# Substitutions in a minibinder against a YbhB/YbcL family protein

The target was a YbhB/YbcL family Raf kinase inhibitor-like protein from Actinomycetes.

Target sequence: MTYDPYALAFPAPAFTVTSKDFTDGGALPDSAYQPRNESPELSWGPLPEGTRSLVVTAFDADAPIPGGLWHWAVKDIPATLNGLAHGAGAGTALVNDLGSTGYAGVNPPPGTGTHRLFICVTALAVASLELPEGASRALLNITLIPHTLGRAIIIGTSTPR

Starting binder sequence: HLTEEELNQQVREDFNIVRPELAEIVRLLLRAMRKELSPEGRRETIEKLEREIKKFRKRIESLSERGREKFNETLDMIEEFIEYIKNQ

This is the structural model for those sequences.
């Protein structure tokens, strides 16, 4: 049985996200790995009507620790954007689970097989998401619920190198 | 027998009805978790938050079964945060 971390998430209408750097379900590029730590290019849309900002997250569902590993969290991305360029920043980058700000590259440990990185674009009805400094990823995801207009997911895979 | 997509559509329709109330509950939770809030301010915020949750649980009784399930799950998670804060 394949674990889907979004199966029980609060329902939201889907929109589309793609990448020039990898195909959905396909291998992430070398640039997305440590030590390069370059976020993949993303292209998304059309956004749900009323979208005022976006949140981008990246979650390794197959990390060998309880609760997975959050590699990327960015809030307050302007709704005027239709994507993020390779390695580009936008909005307000949050601290990831590796302790840096912004995107941290994947680095699956030997013997752990293929990891799926769930890159999620969440469209919000607010221009800025209120979030206390140091908020956990759990609190982020609870805070998203009342403002979510849509969700787009693309999955990249990584293997030990 | 409704499909999974039809059930999820009911939740989305229910959500459009109660979105402002859920947003207020989340706003109060975030306020209650701020490190700088005084003990009295925190207590008052939690009291208001608990009242709003009680009102919301009543509010959603007229909504779809699937909607009530999803909203009550969300409220249960929020109440876990409240209990943690109250026991500090």
């Amino acid at each position: 049985m394949t674990y889907d971390p979004y199966a029980l998430a609060f329902p939201a209408p889907a929109f589309t996200v793609t990448s020039k750097d990898f195909t959905d379900g396909g291998a992430l590029p070398d640039s997305a790995y440590q030590p390069r730590n370059e976020s993949p290019e993303l292209s998304w849309g059309p956004l749900p009507e009323g979208t005022r900002s976006l949140v981008v997250t990246a979650f390794d569902a197959d990390a060998p620790i309880p609760g997975g590993l959050w590699h990327w969290a960015v809030k307050d991305i302007p709704a005027t954007l239709n994507g993020l360029a390779h390695g580009a920043g936008a909005g307000t980058a949050l601290v990831n689970d590796l302790g840096s700000t912004g995107y941290a590259g994947v680095n699956p440990p030997p013997g752990t097989g293929t990891h799926r990185l769930f890159i999620c674009v969440t469209a919000l009805a607010v221009a800025s998401l209120e979030l206390p400094e140091g908020a956990s990823r759990a609190l982020l995801n609870i805070t998203l619920i009342p403002h979510t207009l849509g969700r787009a997911i693309i999955i990249g895979t990584s293997t030990p190198r | 027998h409704l499909t999974e997509e039809e059930l999820n559509q009911q939740v989305r329709e229910d959500f459009n009805i109660v979105r402002p109330e859920l947003a207020e509950i989340v706003r109060l939770l975030l306020r209650a978790m701020r490190k700088e809030l005084s003990p009295e301010g925190r207590r008052e915020t939690i009291e208001k938050l608990e009242r709003e949750i009680k009102k919301f649980r009543k509010r959603i009784e007229s909504l779809s079964e699937r909607g009530r399930e999803k909203f009550n799950e969300t409220l249960d998670m929020i109440e876990e945060f409240i209990e943690y804060i109250k026991n500090q």

All structures and binding effects were computed, and none was measured.

## Round 1

V11M, R19L and V26S altered the starting binder's first helix. V11 had touched target F10 and P11, R19 had hydrogen-bonded to the target backbone at P146 and T148, and V26 had rested against target T143 and P146.

Per the model, these substitutions probably impaired recognition severely. No reliable complex emerged, so lost hydrogen bonds and poorer nonpolar packing were only possible explanations.

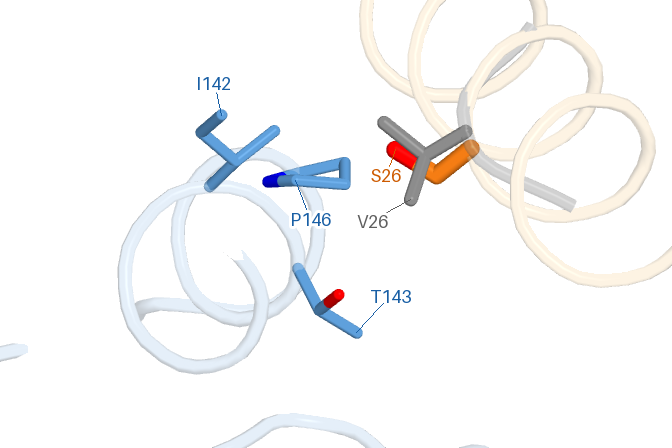
V26S overlaid on the parent's pose near target I142, T143 and P146, with the old side chain gray, the new one orange and target residues blue. The close-ups each come from a single predicted structure, whose polar contacts are dashed; the text follows the consensus of the predictions, so the two can differ.

## Round 2

N8M replaced a first-helix residue lying against target P11, and M77W a third-helix residue touching target I142.

Our model suggested that the pair greatly hindered recognition, and the starting design remained the parent. The variant could not be placed with confidence, though tryptophan may have been too bulky beside target I142.

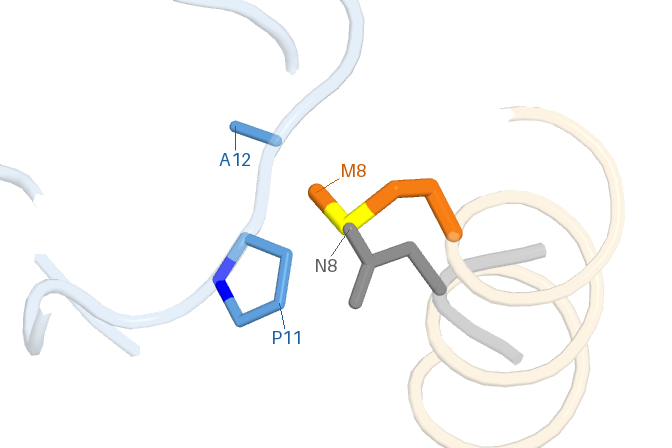
N8M beside target P11 and A12.

## Round 3

R19E changed the arginine bonded to the target backbone, while K70M changed a third-helix lysine resting on target F10.

This binder was expected to bind less avidly than the parent and was set aside. Its pose was uncertain, but glutamate's side chain cannot donate arginine's hydrogen bonds, which may have contributed.

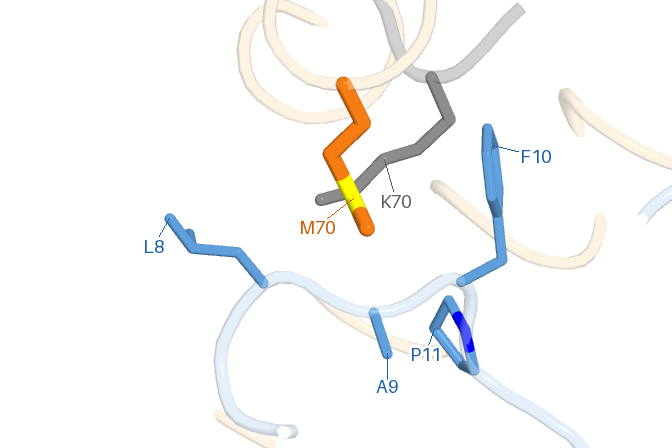
K70M near target L8, A9, F10 and P11.

## Round 4

V11W and R12F put aromatic rings on the first helix, where V11 had met target F10 and P11, and R12 target A12 and P13.

Taken alone, this variant might well bind as tightly as the parent, the model indicated, and it was not kept. W11 retained valine's partners and F12 added target P11. Binder R19 gained packing against target P146, but K70 lost target F10, so gains and losses perhaps cancelled.

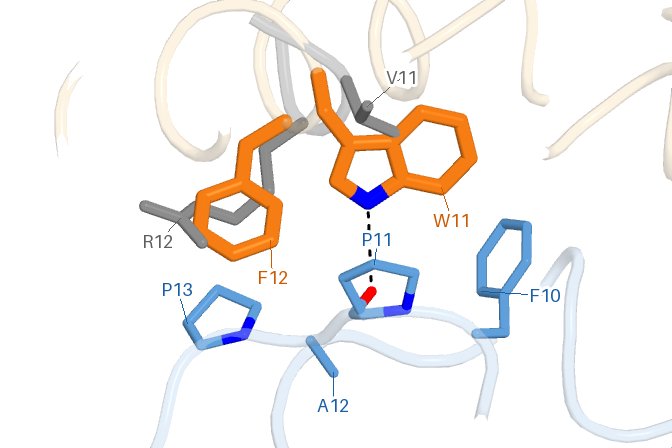
R12F and V11W along target F10, P11, A12 and P13.

## Round 5

R12I replaced the arginine beside target A12 and P13. Y84E changed a third-helix residue without persistent target contact.

When both were introduced into the parent, predicted binding improved greatly, and the variant became the new parent. I12 touched target P11 as well as A12 and P13, while E84 found no steady partner. A compact, branched side chain plausibly suited this nonpolar loop. However, F12 had reached the same residues without an overall gain, and Y84E may have contributed indirectly.

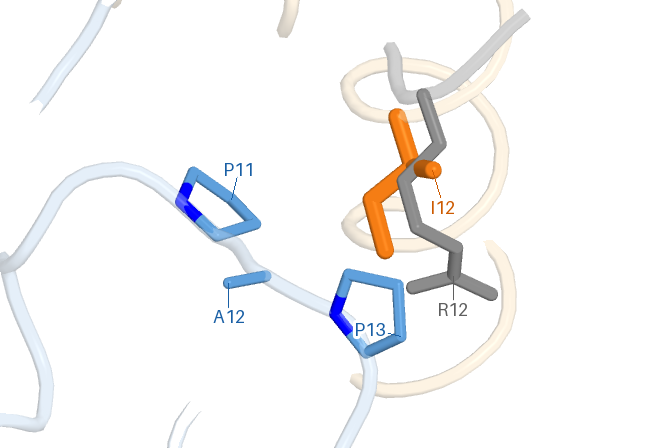
R12I beside target P11, A12 and P13.

## Round 6

R19W replaced the arginine bonded to target P146 and T148. F81Q replaced a third-helix ring lying against L139 and I142 on a target helix.

The binder bearing both outperformed the parent in the prediction and succeeded it. W19 only grazed target P146, and Q81 kept just I142. Elsewhere, binder L30 gained target T143 and binder T74 gained target I145. Since the substituted residues themselves lost contacts, the benefit may have come from a small shift in how the binder sat.

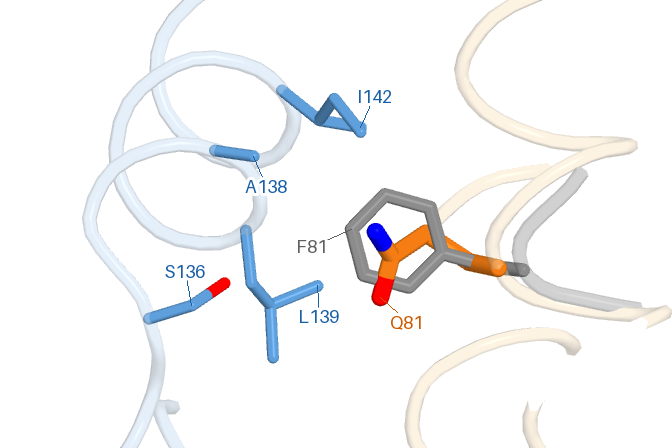
F81Q near target S136, A138, L139 and I142.

## Round 7

F15L, R34K and Q81F came together. First-helix F15 had touched target F10 and P146, loop residue R34 had formed a salt bridge with target E130, and Q81 had met target I142.

Per the model, the combination probably enhanced recognition, and it was carried forward as the parent. L15 touched only target F10, K34 preserved the salt bridge, and F81 again covered target L139 and I142. Restored hydrophobic packing may have helped, although no substitution was tested separately.

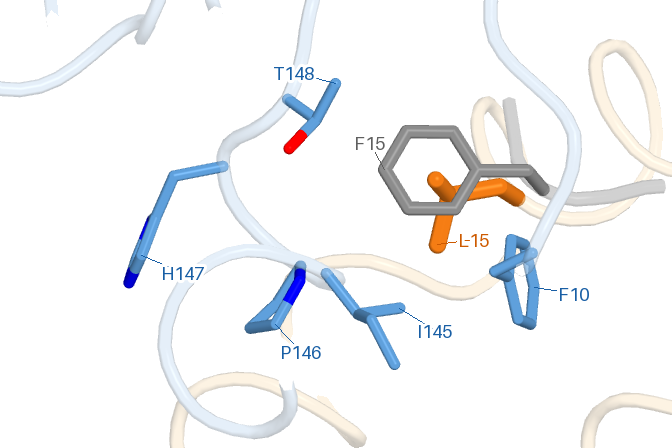
F15L among target F10, I145, P146, H147 and T148.

## Round 8

M33F changed a first-helix contact with target L139, and F81D replaced the ring over target L139 and I142.

Our model suggested that the pair had little effect on recognition, so the parent stayed. D81 scarcely reached its neighbours on the target, and binder L30 lost target E130 and T143. However, F33 met target P132 and L139, and binder L29 also reached L139, possibly compensating for the missing ring.

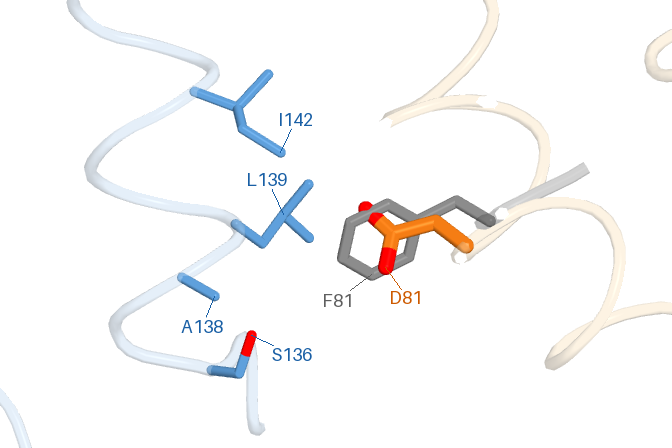
F81D near target S136, A138, L139 and I142.

## Round 9

L22F and T74W enlarged two side chains. First-helix L22 had rested on target P146, while third-helix T74 had only brushed target F10 and I145.

This binder was expected to bind far less avidly than the parent. F22 touched target I145 and P146, W74 touched target I142 and I145, and W19 hydrogen-bonded to the backbone of target P146. Yet L15 left target F10, and K34 lost its salt bridge. Extra bulk in the middle may have pried the flanking contacts apart.

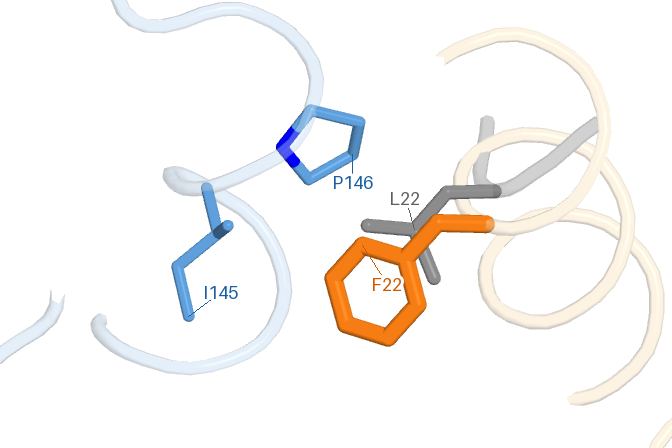
L22F beside target I145 and P146.

## Round 10

L15F, L22R and K34Y changed the binder residues contacting target F10, P146 and E130, respectively.

By the model's estimate, this variant might well bind much less tightly than the parent. It had no dependable pose. Phenylalanine had served at position 15 in earlier parents, so burying a charge at 22 or removing the salt bridge seemed likelier causes.

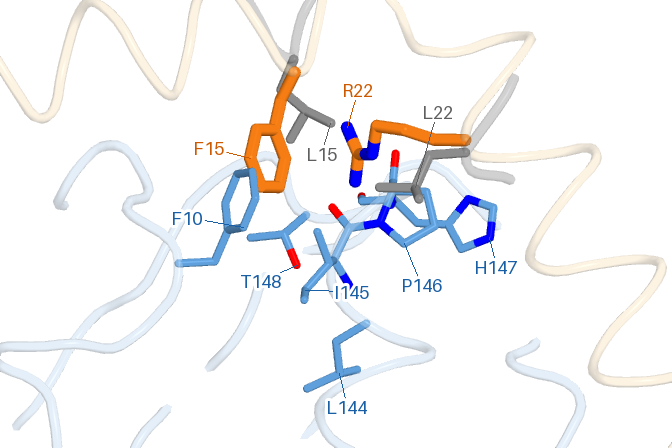
L22R and L15F overlaid on the parent's pose near target F10, I145 and P146.

## Round 11

L22K replaced the leucine on target P146, and T74I the threonine at the edge of target F10 and I145.

When these entered the parent, predicted binding declined sharply, and the binder's placement was unresolved. As with L22R, a charge may have been poorly accommodated against proline's nonpolar ring, though T74I could also have been responsible.

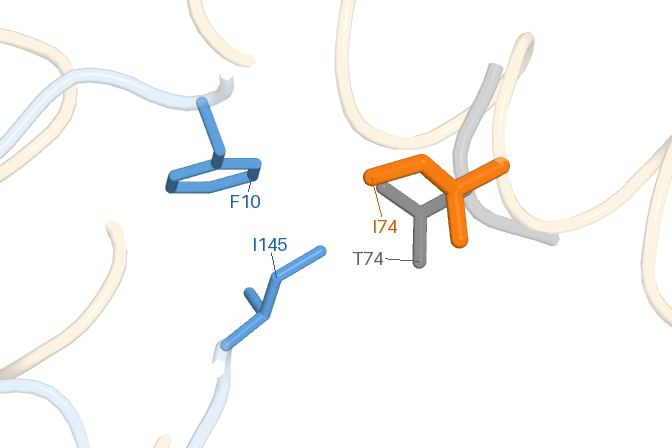
T74I overlaid on the parent's pose near target F10 and I145.

## Round 12

V26Y, K70M and F81V spanned both contacting helices. V26 had touched target T143 and P146, and F81 target L139 and I142. K70 had lain against target F10 while hydrogen-bonding to the backbone of target L8.

The binder bearing all three fell far short of the parent in the prediction, leaving no trustworthy contacts to inspect. Tyrosine may have crowded valine's site, and methionine could not supply lysine's hydrogen bond.

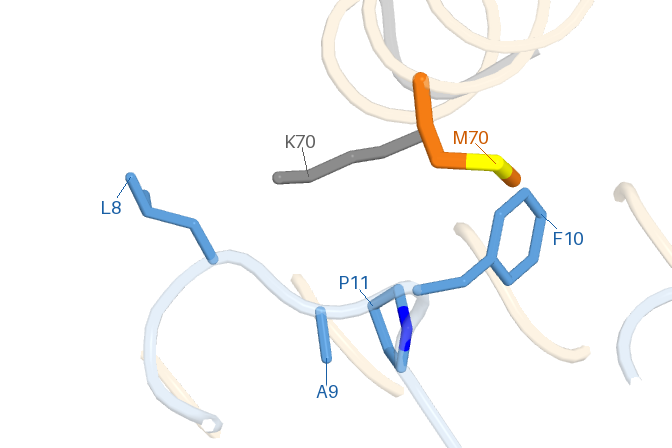
K70M overlaid on the parent's pose near target L8, A9, F10 and P11.

## Round 13

I12L and V26M exchanged hydrophobic residues for others. I12 had spanned target P11, A12 and P13, and V26 had met target T143 and P146.

Per the model, the pair probably impaired recognition greatly. M26 added target I142, but L12 lost target P11 and binder L15 lost target F10. Side-chain shape apparently mattered, with different branching or added length perhaps displacing the first helix.

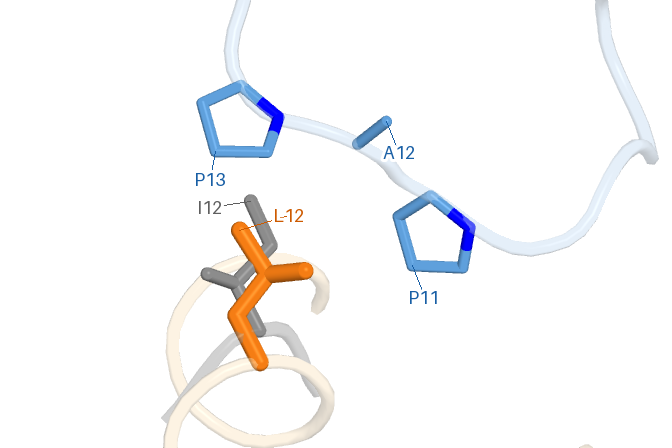
I12L beside target P11, A12 and P13.

## Round 14

I12E, L15Y and L30W all lay on the first helix. I12 had covered target P11 through P13, L15 target F10, and L30 target E130, P132, L139 and T143.

Our model suggested that these substitutions strongly hindered recognition. Without a credible pose, charge against the nonpolar loop and crowding by larger rings remained conjectures.

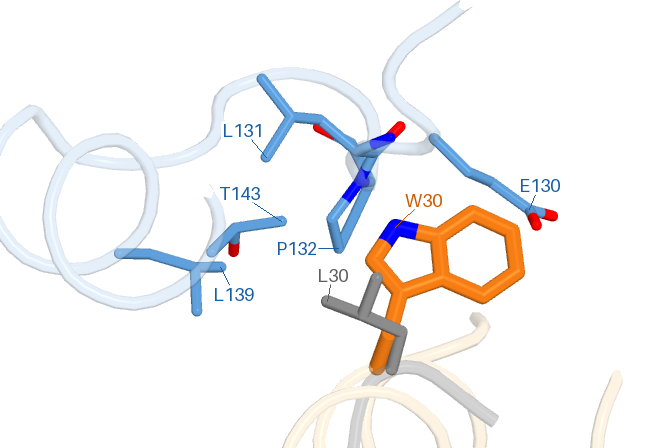
L30W among target E130, L131, P132, L139 and T143.

## Round 15

L15M and K70Y changed two residues touching target F10, of which K70 had also bonded to the backbone of target L8.

This binder was expected to bind less avidly than the parent. M15 reached target F10, I145 and P146, and Y70 met target F10 and P11, but the hydrogen bond was gone. Broader packing perhaps failed to repay that loss.

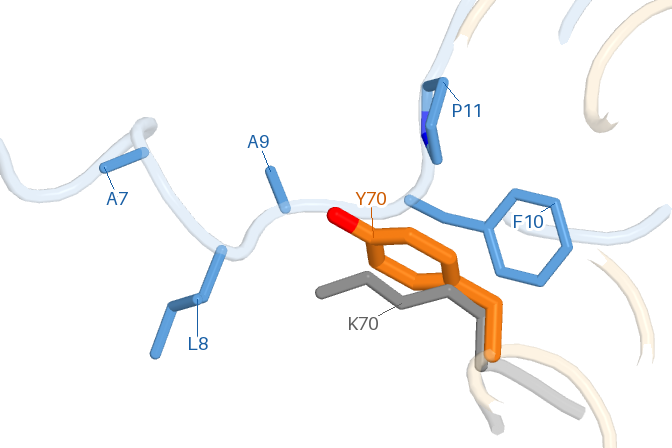
K70Y near target A7, L8, A9, F10 and P11.

## The final design and the target's preferences

The best design was the round 7 variant, predicted to bind far better than the start. It carried R12I, F15L, R19W, R34K and Y84E, with F81 restored.

Final sequence: HLTEEELNQQVIEDLNIVWPELAEIVRLLLRAMKKELSPEGRRETIEKLEREIKKFRKRIESLSERGREKFNETLDMIEEFIEEIKNQ

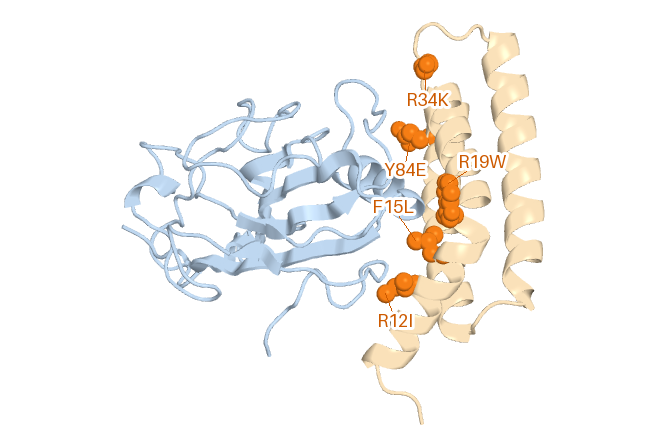
The final complex, with the target pale blue, the binder pale orange and side chains differing from the start as orange spheres.

The predictions favored a closely fitted, mostly nonpolar binder face. Along the target loop from F10 to P13, this meant V11, I12, L15 and F71, with K70 adding a backbone hydrogen bond. Against the target's helical surface from L139 to P146, it meant modest side chains at L22, A23, V26 and L30, supported by M33, M77, I78 and F81. A positive residue at binder position 34 paired with target E130.

Position 81 tolerated polar residues in some combinations, and R19's hydrogen bonds were dispensable in one. The predictions disfavored variants with charge or extra bulk at 22, larger residues at 74, or replacements for V26 or K70, although each was tested only alongside other substitutions. Above all, they favored keeping both target patches engaged over adding bulk against either one.